A helical minibinder against the ribonuclease P protein component

A phenylalanine projects from a helix of the target, the protein component of ribonuclease P from Bacteroidota. Beside it lie the nonpolar face of a sheet and a lysine-rich loop. Every structure and every effect on binding described here is computed, and none is measured.

Target sequence, possibly one domain of the protein: MRMGFGKNERLKSQKVLQSVFDNGKALTSYPLKFIYLPLPACKDSQSQVAVMVGKKKFKHAVKRNQIKRKIREAYRLNKHLIFNNIEGNYAFLILYIGDDLPSYETIESSVVSLINKFITVEKNENADS

Starting binder, 63 residues: EFDMDWPADYSDEFNDLFMEALFVKEELEEQAKENGPKKLSKELLAKYEKLKSMMDEAMKKLQ

This is the structural model for those sequences.
């Protein structure tokens, strides 16, 4: 279990989140959308991930939290694919864009698909230089 | 390994606003790529500007 969300982390989140909104690149594997942004190299920079599920489609917090937990678990189990293949730190934002409560298998399949797409895109960007 | 699930939980209202603004922004970007920036929907632009303004204000309150 990581340390809790604090005021200093909220301030860093705001700056990073604004940059992700303004400059992040998107990949989609329904029912997930994956936004990524390279972070500048500095002593306080760490790779970061956030998960969002909208209230408009899922009015009950229990259901939103179920979806969030599935996405976080799928990411946690598969993030090694990113860090074994990609250098540097990133901000990742994972959005649930589906209409229904998903199975874990659906979520994990989409997370793995998005990770592979991300690796392909970022490796091609590095290879072009 | 340092915190990879950072930060995990913004308010539901903020999440909705952020996601909606982002989706409208993406739709505008798709229109610009397909038809050029002069062909953007004025209704969609107005919706984006309103959502972006609300999101920016909400982000200030995250402190």
């Amino acid at each position: 279990m990581r340390m809790g969300f604090g005021k200093n982390e909220r301030l860093k989140s705001q700056k990073v989140l604004q940059s992700v909104f303004d400059n992040g690149k998107a990949l989609t594997s329904y029912p997930l959308k994956f936004i990524y942004l390279p972070l500048p190299a500095c002593k306080d920079s760490q790779s970061q991930v956030a998960v969002m599920v909208g209230k408009k489609k899922f009015k009950h917090a229990v259901k939103r939290n179920q979806i969030k937990r599935k996405i976080r678990e799928a990411y946690r189990l598969n993030k090694h694919l990113i860090f074994n293949n990609i250098e540097g730190n990133y901000a990742f934002l994972i959005l649930y864009i589906g209409d229904d409560l998903p199975s874990y298998e659906t979520i994990e399949s989409s997370v793995v698909s998005l990770i592979n797409k991300f690796i392909t895109v970022e490796k091609n960007e590095n290879a072009d230089s | 390994e340092f915190d990879m699930d950072w930060p995990a939980d913004y308010s539901d209202e903020f999440n909705d606003l952020f996601m909606e603004a982002l989706f409208v922004k993406e739709e505008l970007e798709e229109q610009a790529k397909e038809n050029g920036p002069k062909k953007l929907s004025k209704e969609l632009l107005a919706k984006y500007e309103k959502l972006k303004s609300m999101m920016d204000e909400a982000m200030k309150k995250l402190q």

That phenylalanine is target F21, and both binder helices touch it. The first helix also crosses target L17 and the strand residues M52, L93 and L95, with its acidic groups near target K33, K55, K56 and R64. Each variant is made from, and compared with, the current lead, initially the starting binder. Edited residues always belong to the binder.

1. The first variant is P7->M/E20->D/M59->I/Q63->F. P7, in the N-terminal loop, rests on target S13, and E20 pairs with target K56. M59 in the second helix lies against target Q14, L17 and Q18, while terminal Q63 grazes target K7. Predicted binding is essentially unchanged, and the edits are dropped. The pose shifts, with M7 reaching target V49, V51, R72 and Y75 and F63 meeting target K12, S13 and Q14. D20 and I59 keep their partners. Binder W6 leaves target V16 and Q48, so the loop may simply trade one set of contacts for another.

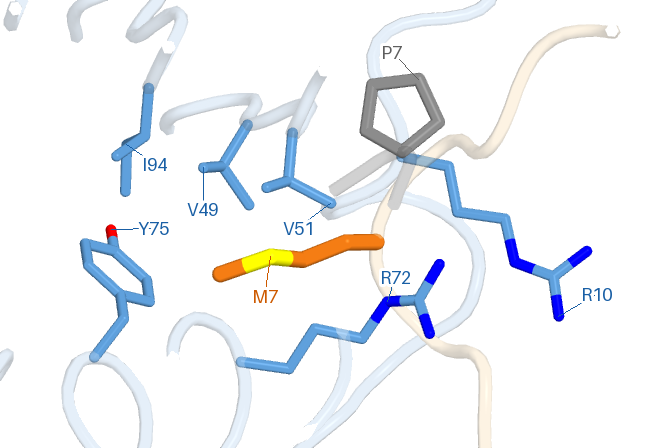
P7->M near target V49, V51, R72 and Y75, with the old binder laid onto the new pose, the old side chain gray, the new one orange and target residues blue. In every panel, a dashed line is a polar contact in that particular model; the description keeps to bonds found in a majority of the models.

2. F18->D/K52->I alters both helices. F18 sits among target L17, F21, M52 and L93, and K52 leans on target F21. The variant comes out far behind in the prediction, and no reliable pose emerges. Forcing a carboxylate into a nonpolar hollow is the likeliest cause, although the edit at 52 may contribute.

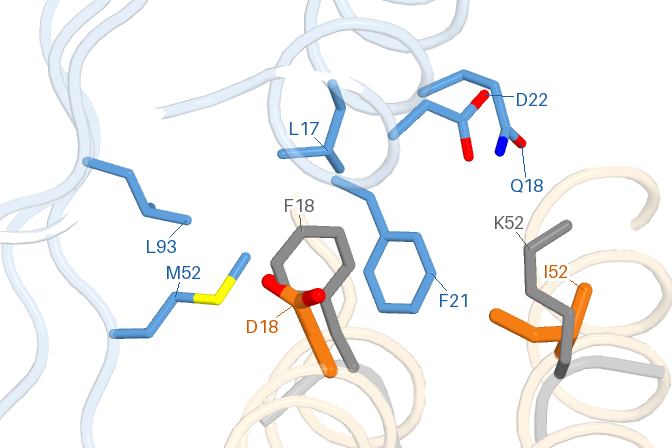
F18->D/K52->I laid onto the earlier design's pose, with target L17, F21, M52 and L93.

3. In D5->N/A8->M/D12->E/Y48->V, the first two edits replace loop residues with little target contact. D12 forms a salt bridge with target R64, and Y48 touches target F21 from the second helix. The combination is predicted to weaken binding. E12 keeps the bridge, and N5 and M8 add little. V48 no longer reaches F21, and binder D16 loses its hydrogen bond to the backbone of target K56. Either loss could explain the decline.

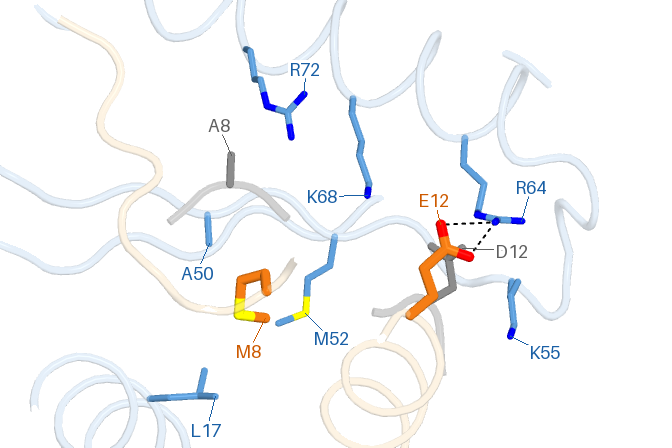
D12->E and A8->M with target K55, R64, K68 and R72.

4. Next comes Y10->F/M19->F/E20->K/L22->I. Loop residue Y10 contacts target L17 and M52. In the first helix, M19 covers target M52, V53, G54 and L95, E20 pairs with target K56, and L22 meets target F21 and I35. This variant falls behind the current lead in the prediction. The pose moves, yet the three nonpolar replacements retain their partners and add others. K20 gives up the salt bridge, and a positive charge beside the target's basic loop is a plausible liability.

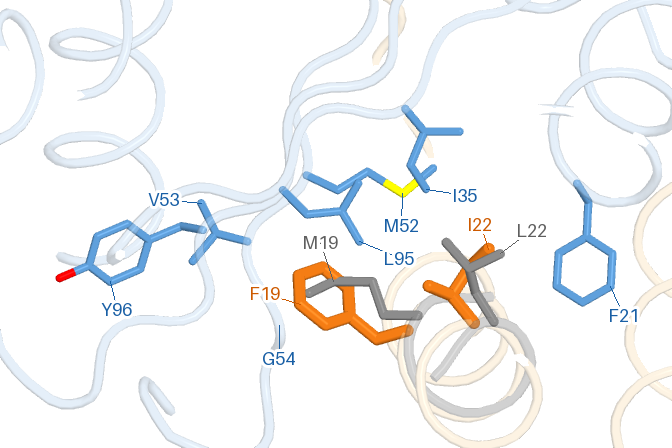
M19->F and L22->I with target F21, I35, M52 and L95.

5. N15->L/D56->V replaces two polar helical residues, N15 against target M52 and D56 just within reach of target Q18. Binding is predicted to weaken. L15 still touches M52 but gains no partner, and V56 makes no lasting contact. Binder W6 and P7 also lose their former contacts. The added nonpolar surface apparently finds nothing new to cover.

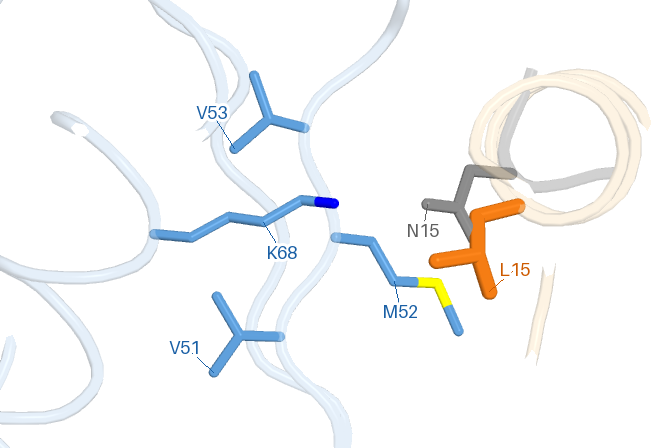
N15->L with target V51, M52, V53 and K68.

6. D3->A/Y10->I is confined to the N-terminal loop, where D3 brushes target S47 and Y10 lies on target L17 and M52. The prediction is about level with the current lead, which is retained. A3 skims target S47, Q48 and V49, and I10 has only a faint contact with L17. The ring at position 10 therefore seems dispensable.

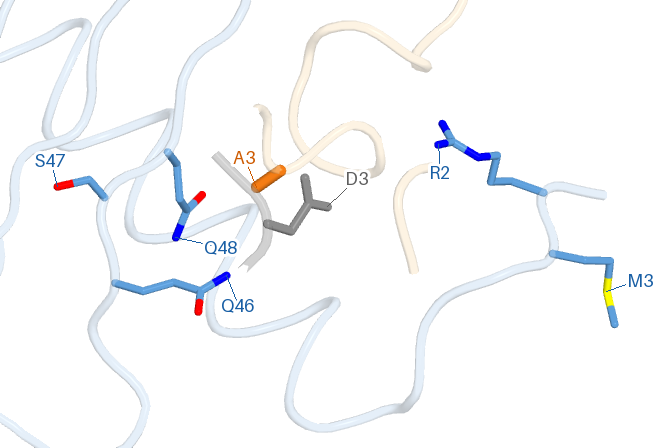
D3->A with target Q46, S47 and Q48.

7. D3->Y/E13->F/A21->L/M55->L revisits the marginal D3 and changes three helical residues. E13 pairs with target K55, while A21 and M55 both adjoin target F21. The set is predicted to weaken binding greatly. Y3 reaches target V49 and L21 still touches F21, but F13 and L55 have no stable partner. Binder D16 also loses its bond to the target K56 backbone. The missing salt bridge and crowding of F21 by the larger residue at 21 are both possible causes.

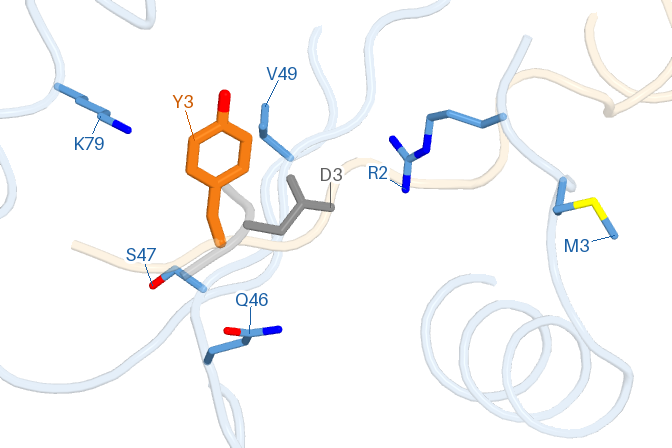
D3->Y with target S47, V49 and K79.

8. M4->Q/Y48->V removes a loop methionine that lies on target Y75 and K79, together with the tyrosine beside target F21. It comes out behind in the prediction. Neither new residue holds a contact, and in the shifted pose binder W6 and P7 change partners. Both variants containing V48 trail the current lead, which suggests that valine is too short here, though neither tests it alone.

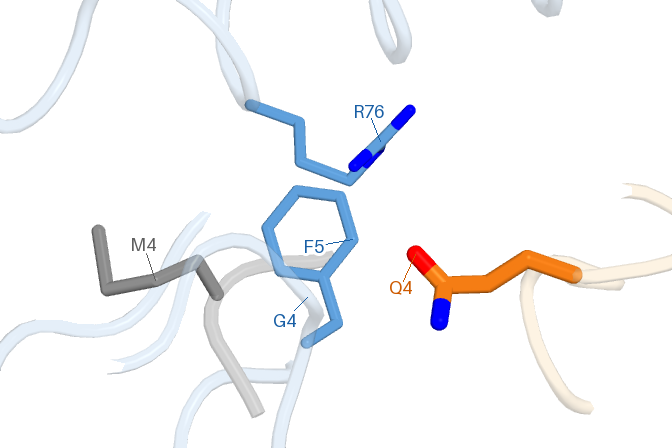
M4->Q near target G4, F5 and R76, with the old binder laid onto the new pose.

9. Both edits of F18->L/E26->Q are conservative. F18 fills the hollow formed by target L17, F21, M52 and L93, and E26, farther along the first helix, pairs with target K33. Weaker binding is predicted. The pose changes, L18 falls short of L93, and Q26 offers K33 a hydrogen bond in place of a salt bridge. Leucine probably underfills the hollow, and the lost charge may add to the cost.

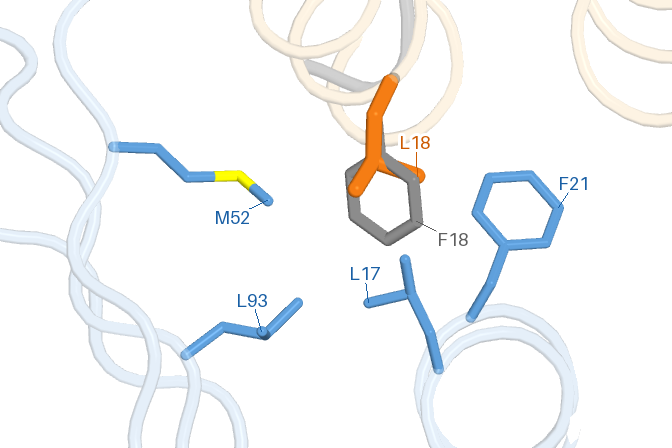
F18->L with target L17, F21, M52 and L93.

10. E13->Q/F18->Q/L22->E/L62->A changes the partner of target K55, the two nonpolar residues flanking target F21 at 18 and 22, and a C-terminal leucine that grazes target R10 and Q14. The variant lands far behind in the prediction, without a trustworthy placement on the target. Polar groups at 18 and 22 would have to shed water against a nonpolar surface, which likely accounts for much of the loss.

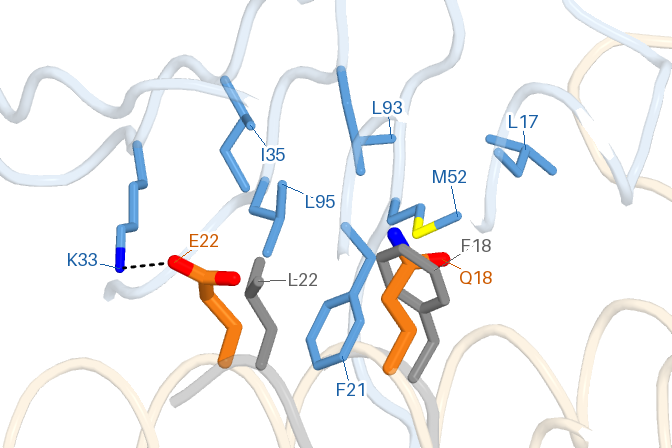
F18->Q and L22->E with target L17, F21, I35 and L93.

11. D5->A/A21->I/L22->G/M55->K pairs an edit at a free loop position with three at residues touching target F21, of which L22 also meets target I35. A large weakening of binding is predicted, and the pose is too uncertain to assign contacts. Glycine removes a side chain and tends to destabilize helices, isoleucine adds bulk at 21, and lysine brings charge to 55. Any of these could disrupt the enclosure of F21.

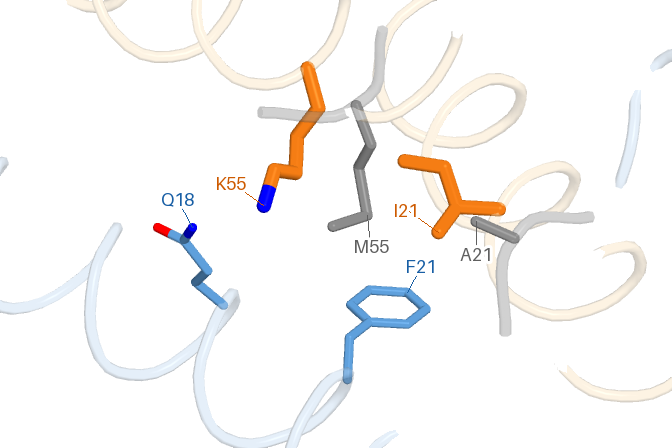
M55->K and A21->I with target Q18 and F21.

12. M59->I/K61->R lies near the end of the second helix. M59 contacts target Q14, L17 and Q18 and makes a backbone hydrogen bond to Q14, whereas K61 has no regular partner. This variant comes out ahead in the prediction and becomes the current lead, carrying both edits forward. I59 touches the same residues without the hydrogen bond, and R61 stays off the target. The contacts do not explain the gain, and I59 was also present in variant 1, which was level.

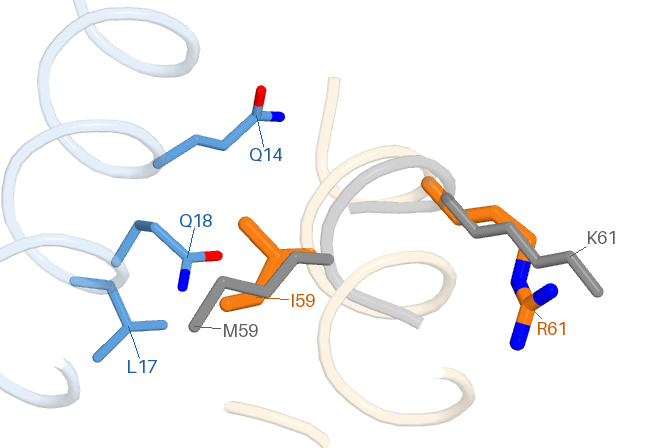
M59->I/K61->R with target Q14, L17 and Q18.

13. M4->F/F18->L/A21->L/M55->Y starts from a lead in which M4 has no settled contact. F18 occupies its hollow, and A21 and M55 border target F21. The prediction puts the variant far behind. Although F4 reaches target S47, Y75 and K79, L18 retains only target M52 and Y55 makes only glancing contacts. L21 still touches F21, but binder K25 loses its hydrogen bond to the backbone of target D22. A smaller residue at 18 and larger ones at 21 and 55 plausibly spoil the fit around F21.

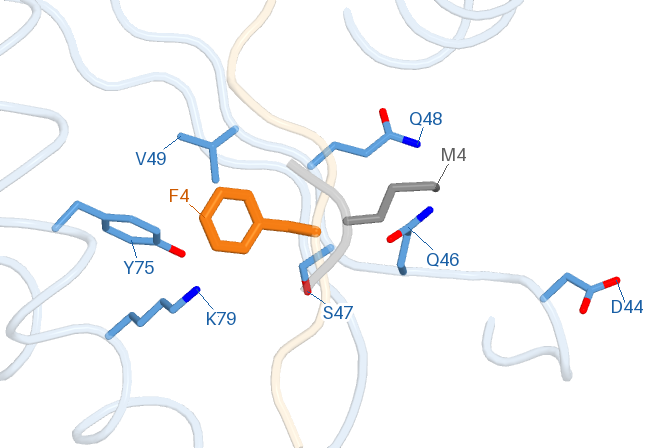
M4->F with target S47, Y75 and K79.

14. In F2->L/F14->D/D16->E/E26->L, only F2 begins without a partner. F14 covers target L17 and M52, D16 bonds to the backbone of target K55 and K56, and E26 pairs with target K33. These edits are predicted to weaken binding sharply. D14 makes no stable contact, E16 keeps only the bond to K55, and L26 lies against target A26 and K33 without a salt bridge. Binder K47 also approaches the like-charged target K56. Uncovering the nonpolar patch while losing polar links probably explains the drop.

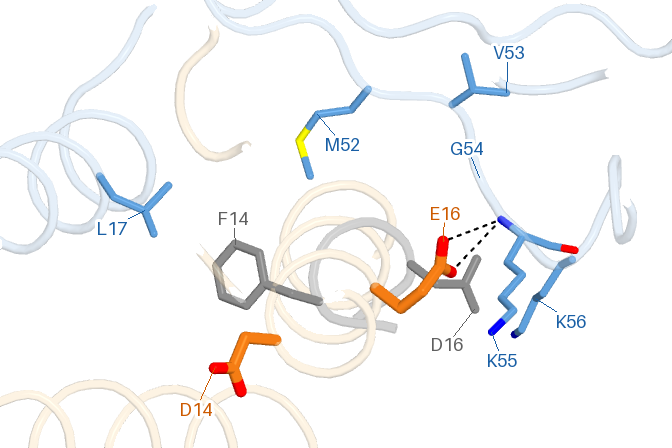
D16->E and F14->D with target L17, M52, K55 and K56.

15. S11->R/N15->E introduces charges near the start of the first helix, where S11 is free of the target and N15 rests on target M52. The variant comes out behind in the prediction. E15 keeps M52 and gains a salt bridge to target K68, but R11 sits close to that same lysine. The pose shifts and binder W6 loses target Q48, V49 and A50. Repulsion and the displaced loop may outweigh the new bridge.

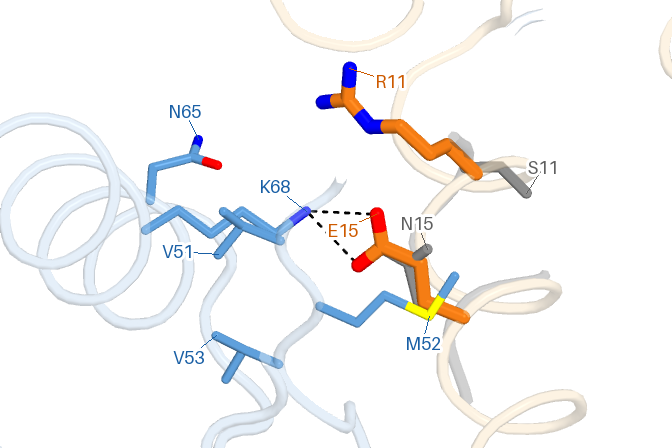
N15->E and S11->R with target M52, N65 and K68.

16. E13->D/D16->Q/L22->F/M55->L spans the interface. E13 pairs with target K55, and D16 bonds to the target backbone at K55 and K56. L22 contacts target F21 and I35, and M55 also touches F21. The set is predicted to strengthen binding, and all four edits enter the current lead. D13 preserves the salt bridge, and Q16 keeps both backbone bonds while lying against target G54 and K56. F22 extends to target A26 and K33, and L55 remains on F21. Broader coverage by the new ring with the polar links intact is a reasonable explanation, although no edit is isolated.

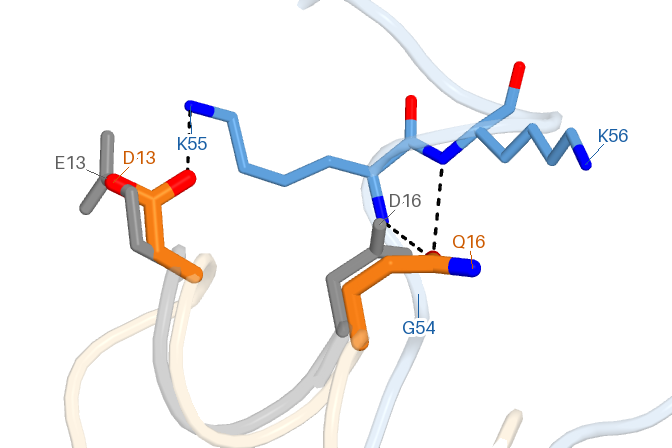
D16->Q and E13->D with target G54, K55 and K56.

Variant 16 is the best design overall. It carries E13->D/D16->Q/L22->F/M55->L/M59->I/K61->R, comes out ahead of the start in the prediction, and has a confidently modelled interface.

Final binder: EFDMDWPADYSDDFNQLFMEAFFVKEELEEQAKENGPKKLSKELLAKYEKLKSMLDEAIKRLQ

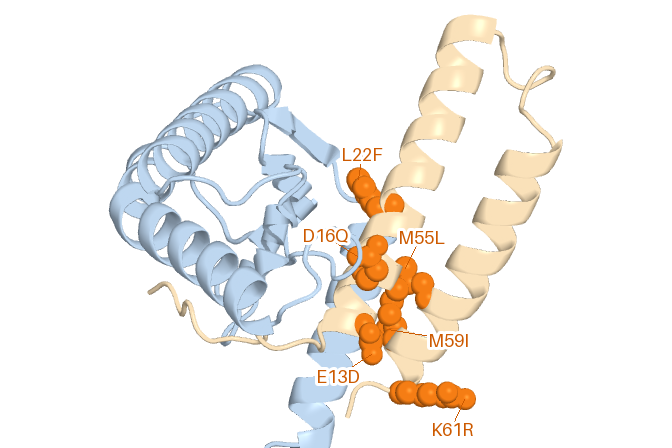
The final complex, with the target pale blue, the binder pale orange and side chains that differ from the start as orange spheres.

The predictions favor a close nonpolar enclosure of target F21 that continues over target L17, M52 and the neighboring strands. On the binder, this means phenylalanine at 14 and 18, a large nonpolar residue at 22, alanine at 21, tyrosine at 48, and leucine or methionine at 55. Binder M19 and F23 cover target L95, and I59 meets the target helix at Q14 and Q18. Around this core, the favored designs place acids at 12, 13, 20 and 26 opposite target R64, K55, K56 and K33, and a residue at 16 that hydrogen-bonds to the target backbone at both K55 and K56.

The predictions disfavor polar or undersized residues in the core, added bulk at 21, and positive charge beside the target's lysines. Extra contacts from the mobile N-terminal loop bring no evident gain. Because every variant combines edits, these preferences are inferences from the pattern as a whole.